The target was a YdhG-like domain-containing protein from Acholeplasmataceae.

Target sequence: MKLNSVLEYLETLDSKTKNKIITLRNTILNFDSRITETISYNMPAYKINKAILYYFVYKNHIGIYPHGEAINYFKEELKNYKCSKGAIQIPIDDEIPLELIVKILDFNIKTLENKEL

Starting minibinder sequence: EEELEELSEEEVDELAEDIMEEFYHEYMVDAVNDDEYMPILHELFFEYARVAKRAVRRYYRENGGRFNRDELEEIVETVFDNMMEEFLEQIRR

Backbone model:
Amino acid sequence: MKLNSVLEYLETLDSKTKNKIITLRNTILNFDSRITETISYNMPAYKINKAILYYFVYKNHIGIYPHGEAINYFKEELKNYKCSKGAIQIPIDDEIPLELIVKILDFNIKTLENKEL
Amino acid sequence: EEELEELSEEEVDELAEDIMEEFYHEYMVDAVNDDEYMPILHELFFEYARVAKRAVRRYYRENGGRFNRDELEEIVETVFDNMMEEFLEQIRR
Repeated sequence: MKLNSVLEYLETLDSKTKNKIITLRNTILNFDSRITETISYNMPAYKINKAILYYFVYKNHIGIYPHGEAINYFKEELKNYKCSKGAIQIPIDDEIPLELIVKILDFNIKTLENKEL
Repeated sequence: EEELEELSEEEVDELAEDIMEEFYHEYMVDAVNDDEYMPILHELFFEYARVAKRAVRRYYRENGGRFNRDELEEIVETVFDNMMEEFLEQIRR
């Protein structure tokens, strides 16, 4: 199904996961007033001109998709999560590490600002 | 098919992304949410969206700011096909 909004995406989730994603969503949107929300490739996407974060709920984990530089930069803080080059996997029954997500957002925004200079 | 002229770099990128989104929805809209293969495919979409933008920008510049939709779709389709070949290769490992 083609999604037109993150609100539509939220309605595809079970109640427990939906509540966790709502908290994540609010954390992202409250971090910086320049952040806008959209859907790209049927995934919630957050951007300041360019995308800075995506997430997606899979059957048994939540995927967080920052810039690949962020994963390398925060590798010590991420050591207990399954990570790939571009993704962080948070087990579906775990709490989302919101404080780390905020650090990743800050890093990505600063990285974009430096590249635009 | 109409030829587009005098687009900014941002407008060219948006056109490439629009076409990439069309291929995503045409072929992938009913993808399962499994933990094994779909995360790999999603990462490849992020990588190959950048590839598509670069290819479309190059084509636009080399053609003096002129092109038609069918040619753009062929360029992006090639990128999409390459992405799918890499996806299949990764899931075989």

Every structure and change in binding described here was predicted by computation, and none was measured.

When E21L was introduced, what we saw was far looser predicted binding. In the binder's first helix, Glu21 had rested against the target's Ser40 and Tyr41 and formed a hydrogen bond to the Tyr41 backbone. With leucine there, the binder could not be placed reliably on the target. A leucine side chain cannot form hydrogen bonds, so the edit probably removed a polar anchor. The starting design remained the parent sequence, the one on which the next mutant was built.

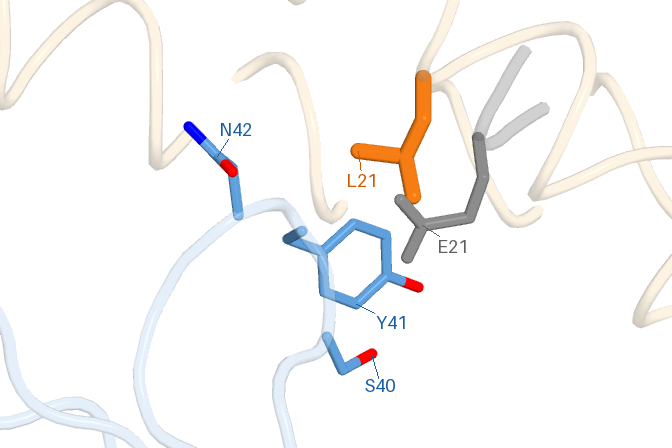
E21L is shown with the old side chain in gray, the new one in orange, and the target's Ser40, Tyr41 and Asn42 in blue. Each close-up shows one of several predicted models, with close polar atoms joined by dashes; the text goes by what most predictions agree on, which may be fewer bonds.

If H42F were made, the prediction ran, binding would be severely compromised. His42, in the binder's second helix, had nestled among the target's Met43, Phe56 and Tyr58 and hydrogen-bonded to Tyr58. The mutant found no convincing bound arrangement. Such hydrophobic neighbors might seem to invite phenylalanine, but its ring is larger and lacks histidine's nitrogens, and either difference may have spoiled the fit.

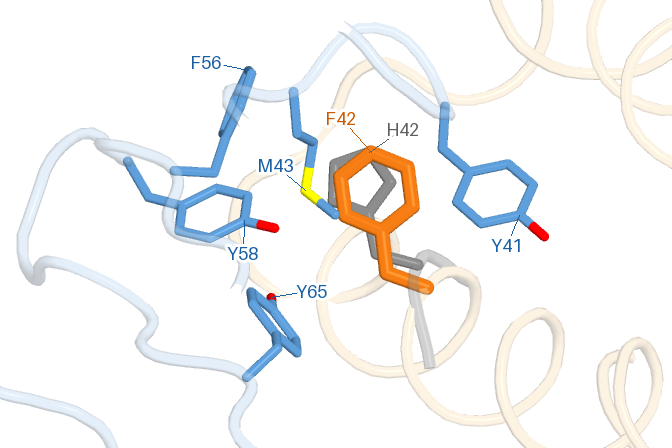
H42F is shown among the target's Tyr41, Met43, Phe56, Tyr58 and Tyr65.

Predicted binding after D34T was reduced. Asp34, in the binder's loop between the first two helices, had only grazed the target's Tyr58, and threonine made no lasting contact. Elsewhere, the binder's Tyr24 lost touch with the target's Asn42. The direct contacts explained little, though a branched threonine may have favored a different loop shape.

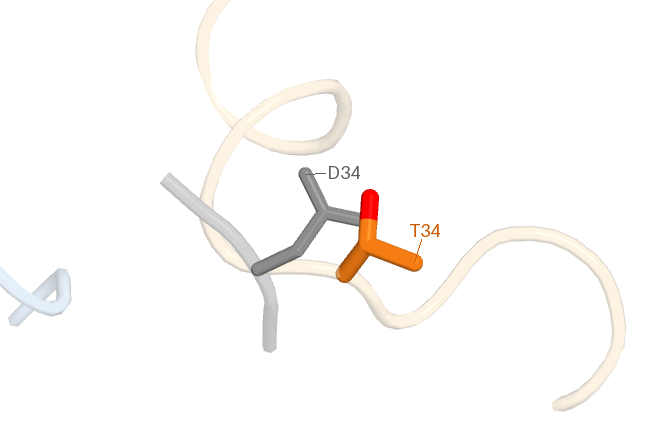
D34T is shown with the old binder laid onto the new pose and no target residue near enough to draw.

Under E43Q, modelled binding was far worse. Glu43, in the binder's second helix, had hydrogen-bonded to the target's Ser84 and lain against Ala87, whereas the mutant had no dependable placement. Glutamine is nearly the same size and can still form hydrogen bonds, which suggested that the charged carboxylate itself mattered, perhaps as a stronger acceptor for the serine hydroxyl.

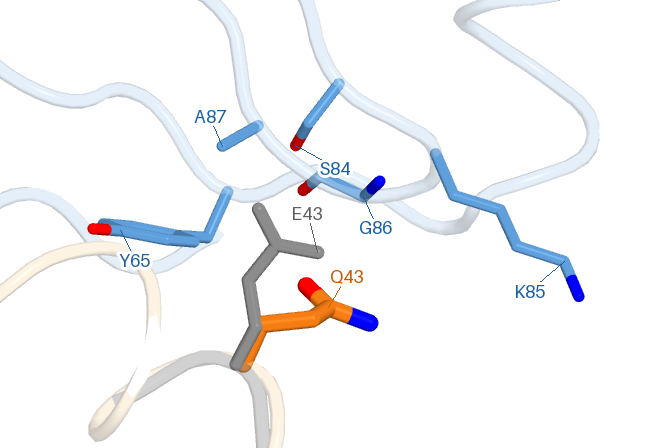
E43Q is laid onto the earlier design's pose, beside the target's Tyr65, Ser84, Lys85, Gly86 and Ala87.

Against the target, the N33E mutant was predicted to perform on par with the parent sequence. The binder's loop residue Asn33 had shared a backbone-to-backbone hydrogen bond with the target's Lys59. Glutamate kept no stable contact, and the binder's Tyr24 parted from the target's Asn42. Meanwhile the binder's Glu10 and Asp13 reached the target's Lys50, the latter through a salt bridge. Gains and losses may have cancelled, and the edit was not kept.

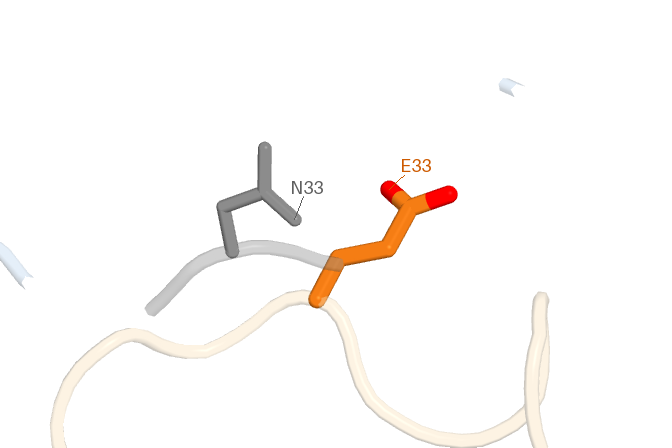
N33E is shown with the old binder superimposed on the new pose and no target residue within drawing range.

With Y24M made, binding was expected to be poorer. Tyr24, in the binder's first helix, had hydrogen-bonded to the backbone of the target's Tyr41 and pressed against Tyr41 and Asn42. Methionine, with neither ring nor hydroxyl, held none of these contacts. The binder's Glu17 and Ala49 gained contacts with Tyr41, apparently too little to compensate, and its Glu43 slipped off the target's Ala87.

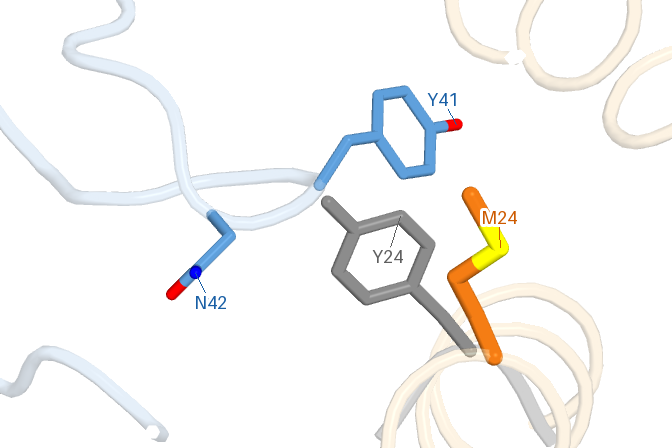
Y24M is shown beside the target's Tyr41 and Asn42.

When V29A was introduced, predicted binding held steady. Val29, in the binder's loop, had touched the target's Met1, and the shorter alanine did not. The binder's Glu10 and Asp13 again engaged the target's Lys50, although Glu10 also approached the similarly charged Glu116 of the target. The Met1 contact seemed dispensable or easily offset, and the parent sequence stayed as it was.

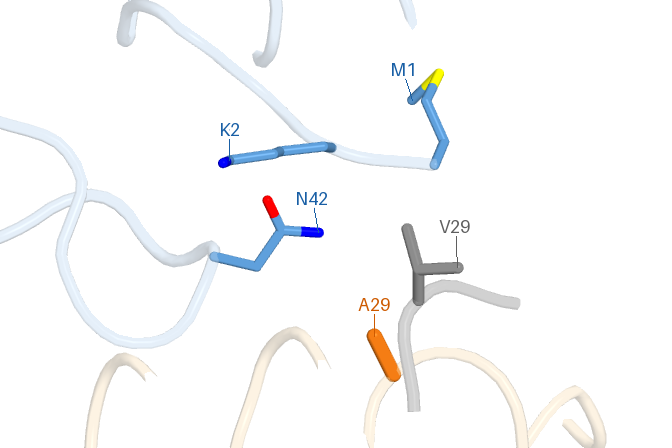
V29A is shown near the target's Met1, Lys2 and Asn42.

If D30E were made, binding would probably be compromised, according to the computation. The binder's loop residue Asp30 had merely brushed the target's Met1, and glutamate found no regular partner. The binder's Arg57 also came close to the target's Lys50, bringing positive charges together. That repulsion or an altered loop may have contributed, but the contacts gave no clear cause.

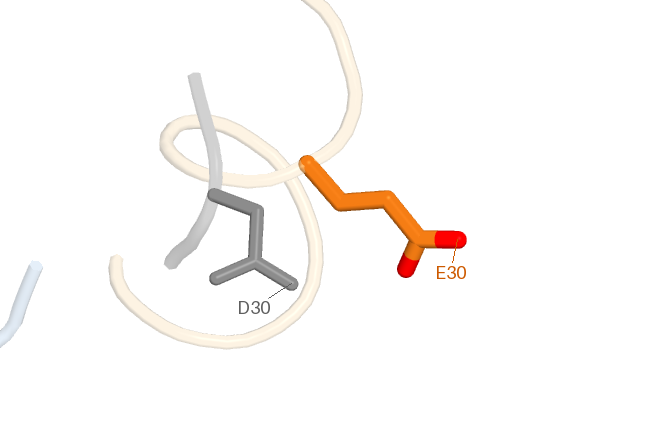
D30E is shown with the old binder laid onto the new pose and no target residue close enough to appear.

Computed binding after N33F was reduced. The backbone hydrogen bond from this binder loop position to the target's Lys59 disappeared, as it had with glutamate, so that loss alone could not explain the result. This time the binder's Asp35 also stopped leaning on Lys59 and its Glu43 left the target's Ala87, while its Phe46 gained the target's His67. A bulky ring in the loop may have disturbed the wider fit.

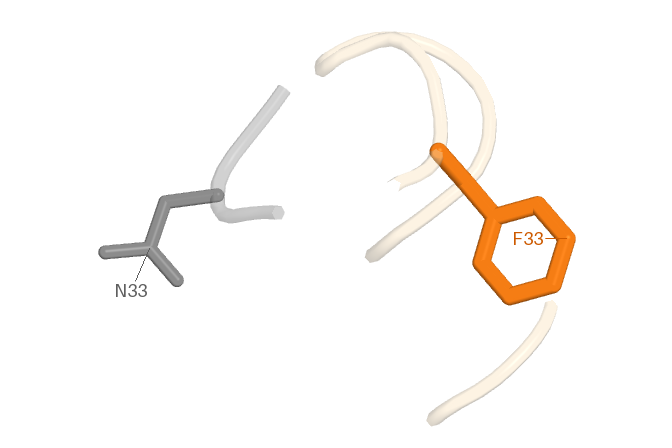
N33F is shown with the old binder overlaid on the new pose and no target residue near enough to draw.

Under N33G, predicted binding was essentially unaffected, and the edit was not carried forward. Glycine likewise gave up the backbone bond to the target's Lys59. The binder's Tyr24 lost the target's Asn42, and its Arg57 neared the target's Lys50. Both shifts had also appeared in poorer mutants, a warning against blaming either alone. Position 33 seemed to need no particular side chain, though it had not tolerated phenylalanine.

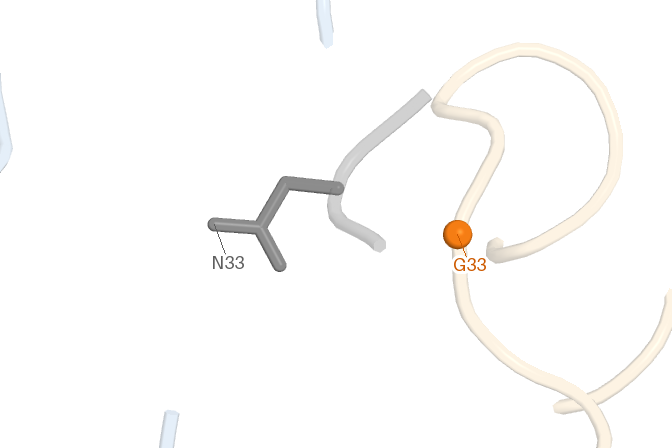
N33G is shown with the old binder placed on the new pose and no target residue within drawing range.

Against the target, the V29L mutant was predicted to perform better than the parent sequence. Where the binder's valine had touched the target's Met1, leucine lay against Lys2 and Asn42. The binder's Asp13 gained a salt bridge to the target's Lys50, while its Tyr24 let go of Asn42. That bridge had also formed with alanine here, without benefit, so leucine's longer reach was the likelier explanation. This mutant became the parent sequence.

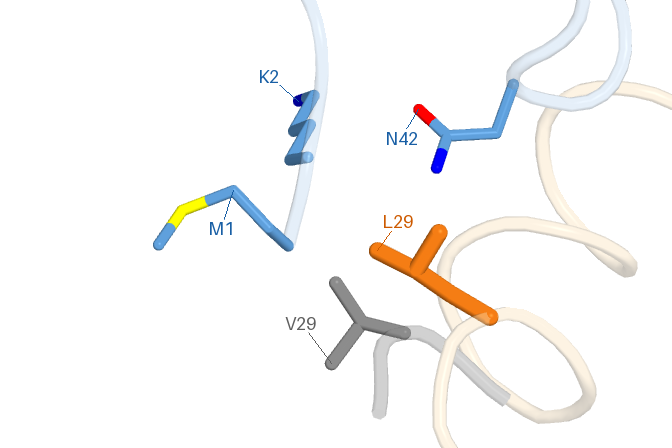
V29L is shown near the target's Met1, Lys2 and Asn42.

With A49L made on the new parent sequence, binding was expected to be far poorer. Ala49, in the binder's second helix, had made no persistent contact, and leucine reached the target's Tyr41. However, the binder's Met20 lost its own contact with Tyr41, its Glu21 lost a hydrogen bond to the target's Ser40, and its Asp13 lost the salt bridge. The larger side chain probably crowded an already well-fitted region, costing more than it added.

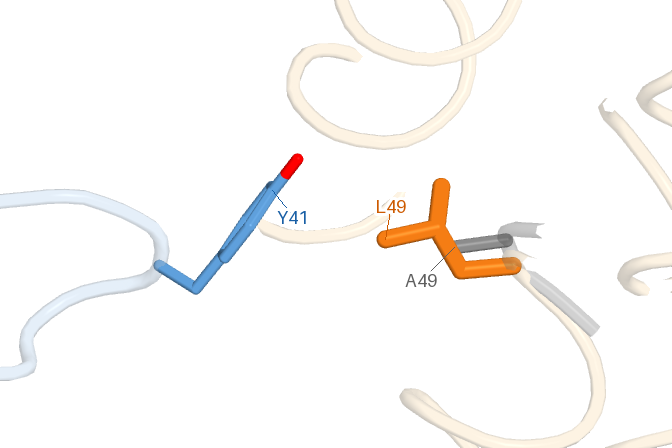
A49L is shown next to the target's Tyr41.

When E43Y was introduced, what we saw was much looser predicted binding. In the parent sequence, the binder's Glu43 hydrogen-bonded to the target's Ser84 and Gln89 and sat against Ala87. With tyrosine, no trustworthy complex emerged. Since both a bulky aromatic and the similarly sized glutamine had fared badly, the loss of the carboxylate was the simplest shared explanation.

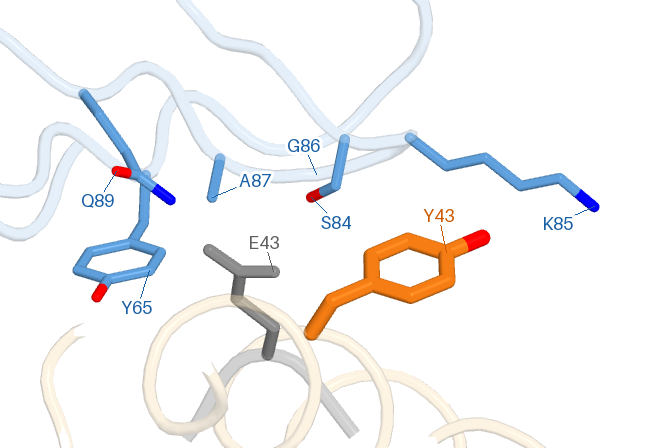
E43Y is shown with the target's Tyr65, Ser84, Lys85, Gly86, Ala87 and Gln89.

If R57K were made, the prediction indicated, binding would be more or less untouched. Arg57, in the binder's second helix, had sat near the target's positively charged Lys50 and Lys115. Lysine kept the charge but made no consistent contact. Easing that proximity brought no evident benefit, so the repulsion was probably weak, and Arg57 was retained.

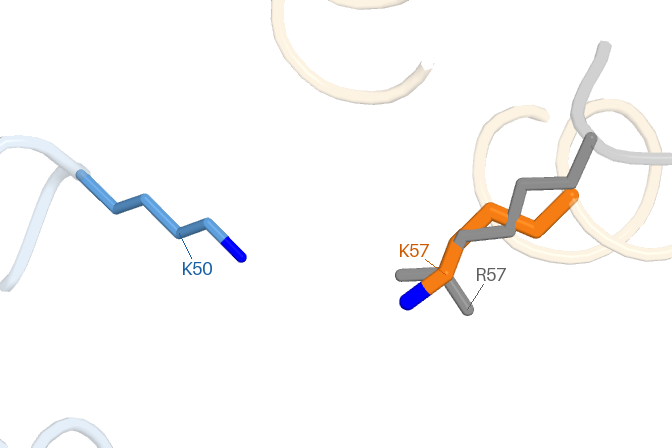
R57K is shown near the target's Lys50.

Predicted binding after Y24D was sharply reduced. The binder's Tyr24 had lain against the target's Tyr41 and bonded to its backbone, and the short, charged aspartate did neither. The binder shifted, its Asn33 and Asp35 gaining hydrogen bonds to the target's Lys59 and Asn60, respectively. At the same time, its Asp13, Met20 and Glu21 lost contacts with the target's Lys50, Tyr41 and Ser40. Together with Y24M, this suggested that tyrosine helped seat the first helix.

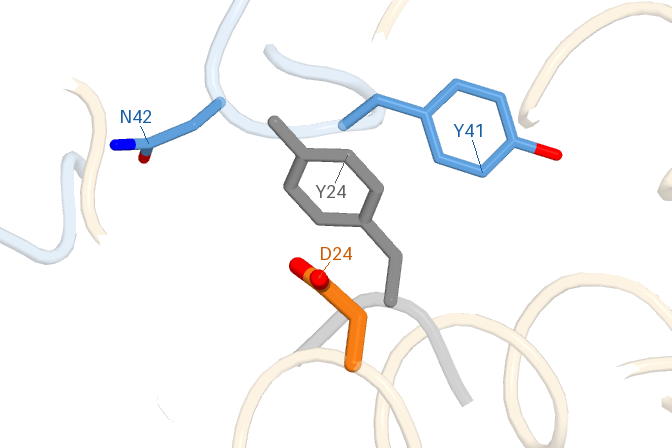
Y24D is shown beside the target's Tyr41 and Asn42.

Under H42M, modelled binding was worse. Methionine at this binder position still touched the target's Met43, but lost histidine's contacts with Phe56 and Tyr58, including the hydrogen bond. As with phenylalanine, hydrophobic character was apparently not enough, and the site seemed to prefer a compact ring with a polar edge.

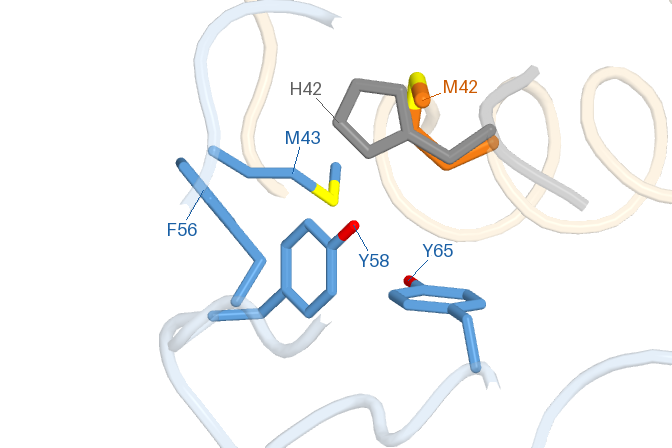
H42M is shown among the target's Met43, Phe56, Tyr58 and Tyr65.

Against the target, the F46L mutant was predicted to perform better than the parent sequence. In the binder's second helix, leucine met the same target residues as phenylalanine had: Tyr41, Met43, Tyr54 and Tyr65. Elsewhere, the binder's Tyr24 regained the target's Asn42, and its Asn33 touched the target's Phe56 and formed the backbone bond with Lys59. In exchange, the binder's Asp13 lost its salt bridge, its Glu21 the hydrogen bond to the target's Ser40, and its Leu29 the contact with the target's Lys2. A smaller hydrophobic side chain may have let the binder settle more comfortably against the same patch. The edit was kept.

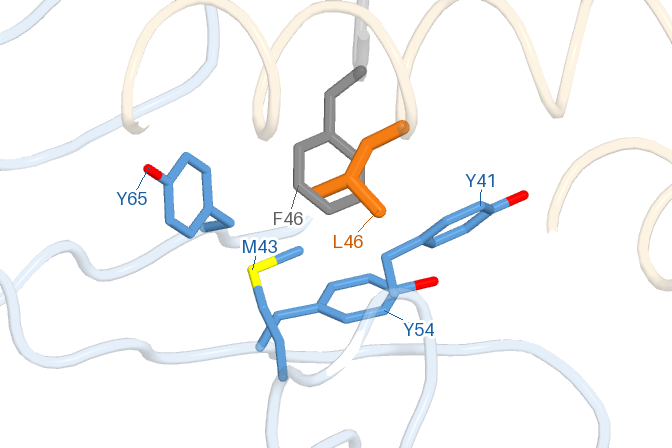
F46L is shown among the target's Tyr41, Met43, Tyr54 and Tyr65.

The best design overall carried V29L and F46L. It was predicted to bind far better than the starting design, and its interface was modelled with confidence.

Final sequence: EEELEELSEEEVDELAEDIMEEFYHEYMLDAVNDDEYMPILHELFLEYARVAKRAVRRYYRENGGRFNRDELEEIVETVFDNMMEEFLEQIRR

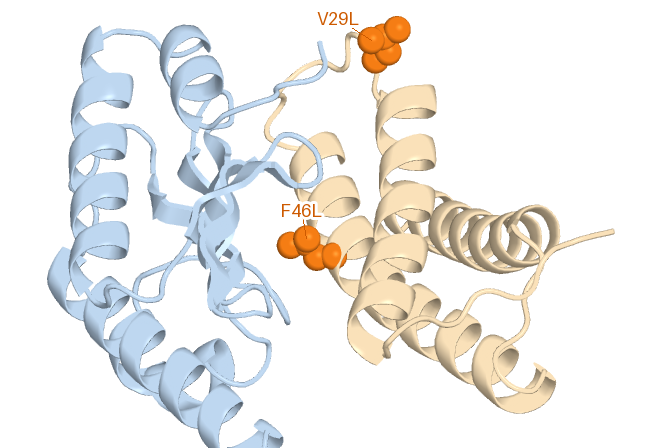
The whole final complex is shown with the target in pale blue, the binder in pale orange, and the V29L and F46L side chains as orange spheres.

Taken together, the predictions favored a binder that surrounded the target's Tyr41. The binder's Glu21 and Tyr24 hydrogen-bonded to its backbone, while Met20, Phe45, Leu46 and Ala49 closed in around it. Along the binder's second helix, the preferred residues were histidine at 42 to meet the target's Tyr58, glutamate at 43 to meet its Ser84, and a medium-sized hydrophobic leucine at 46. In the binder's loop, leucine was favored at 29, although it kept no steady contact in the final complex. The binder's Asp35, Met38 and Pro39 held the target's stretch from Tyr58 to His61, and its Glu47 paired with the target's Lys85, but these positions were never varied.

The predictions argued against removing the hydrogen-bonding groups at binder positions 21, 24 and 42, neutralizing Glu43, or adding bulk at 49. They also disfavored phenylalanine at 33 and the modest edits tried at Asp30 and Asp34, even though those aspartates scarcely met the target.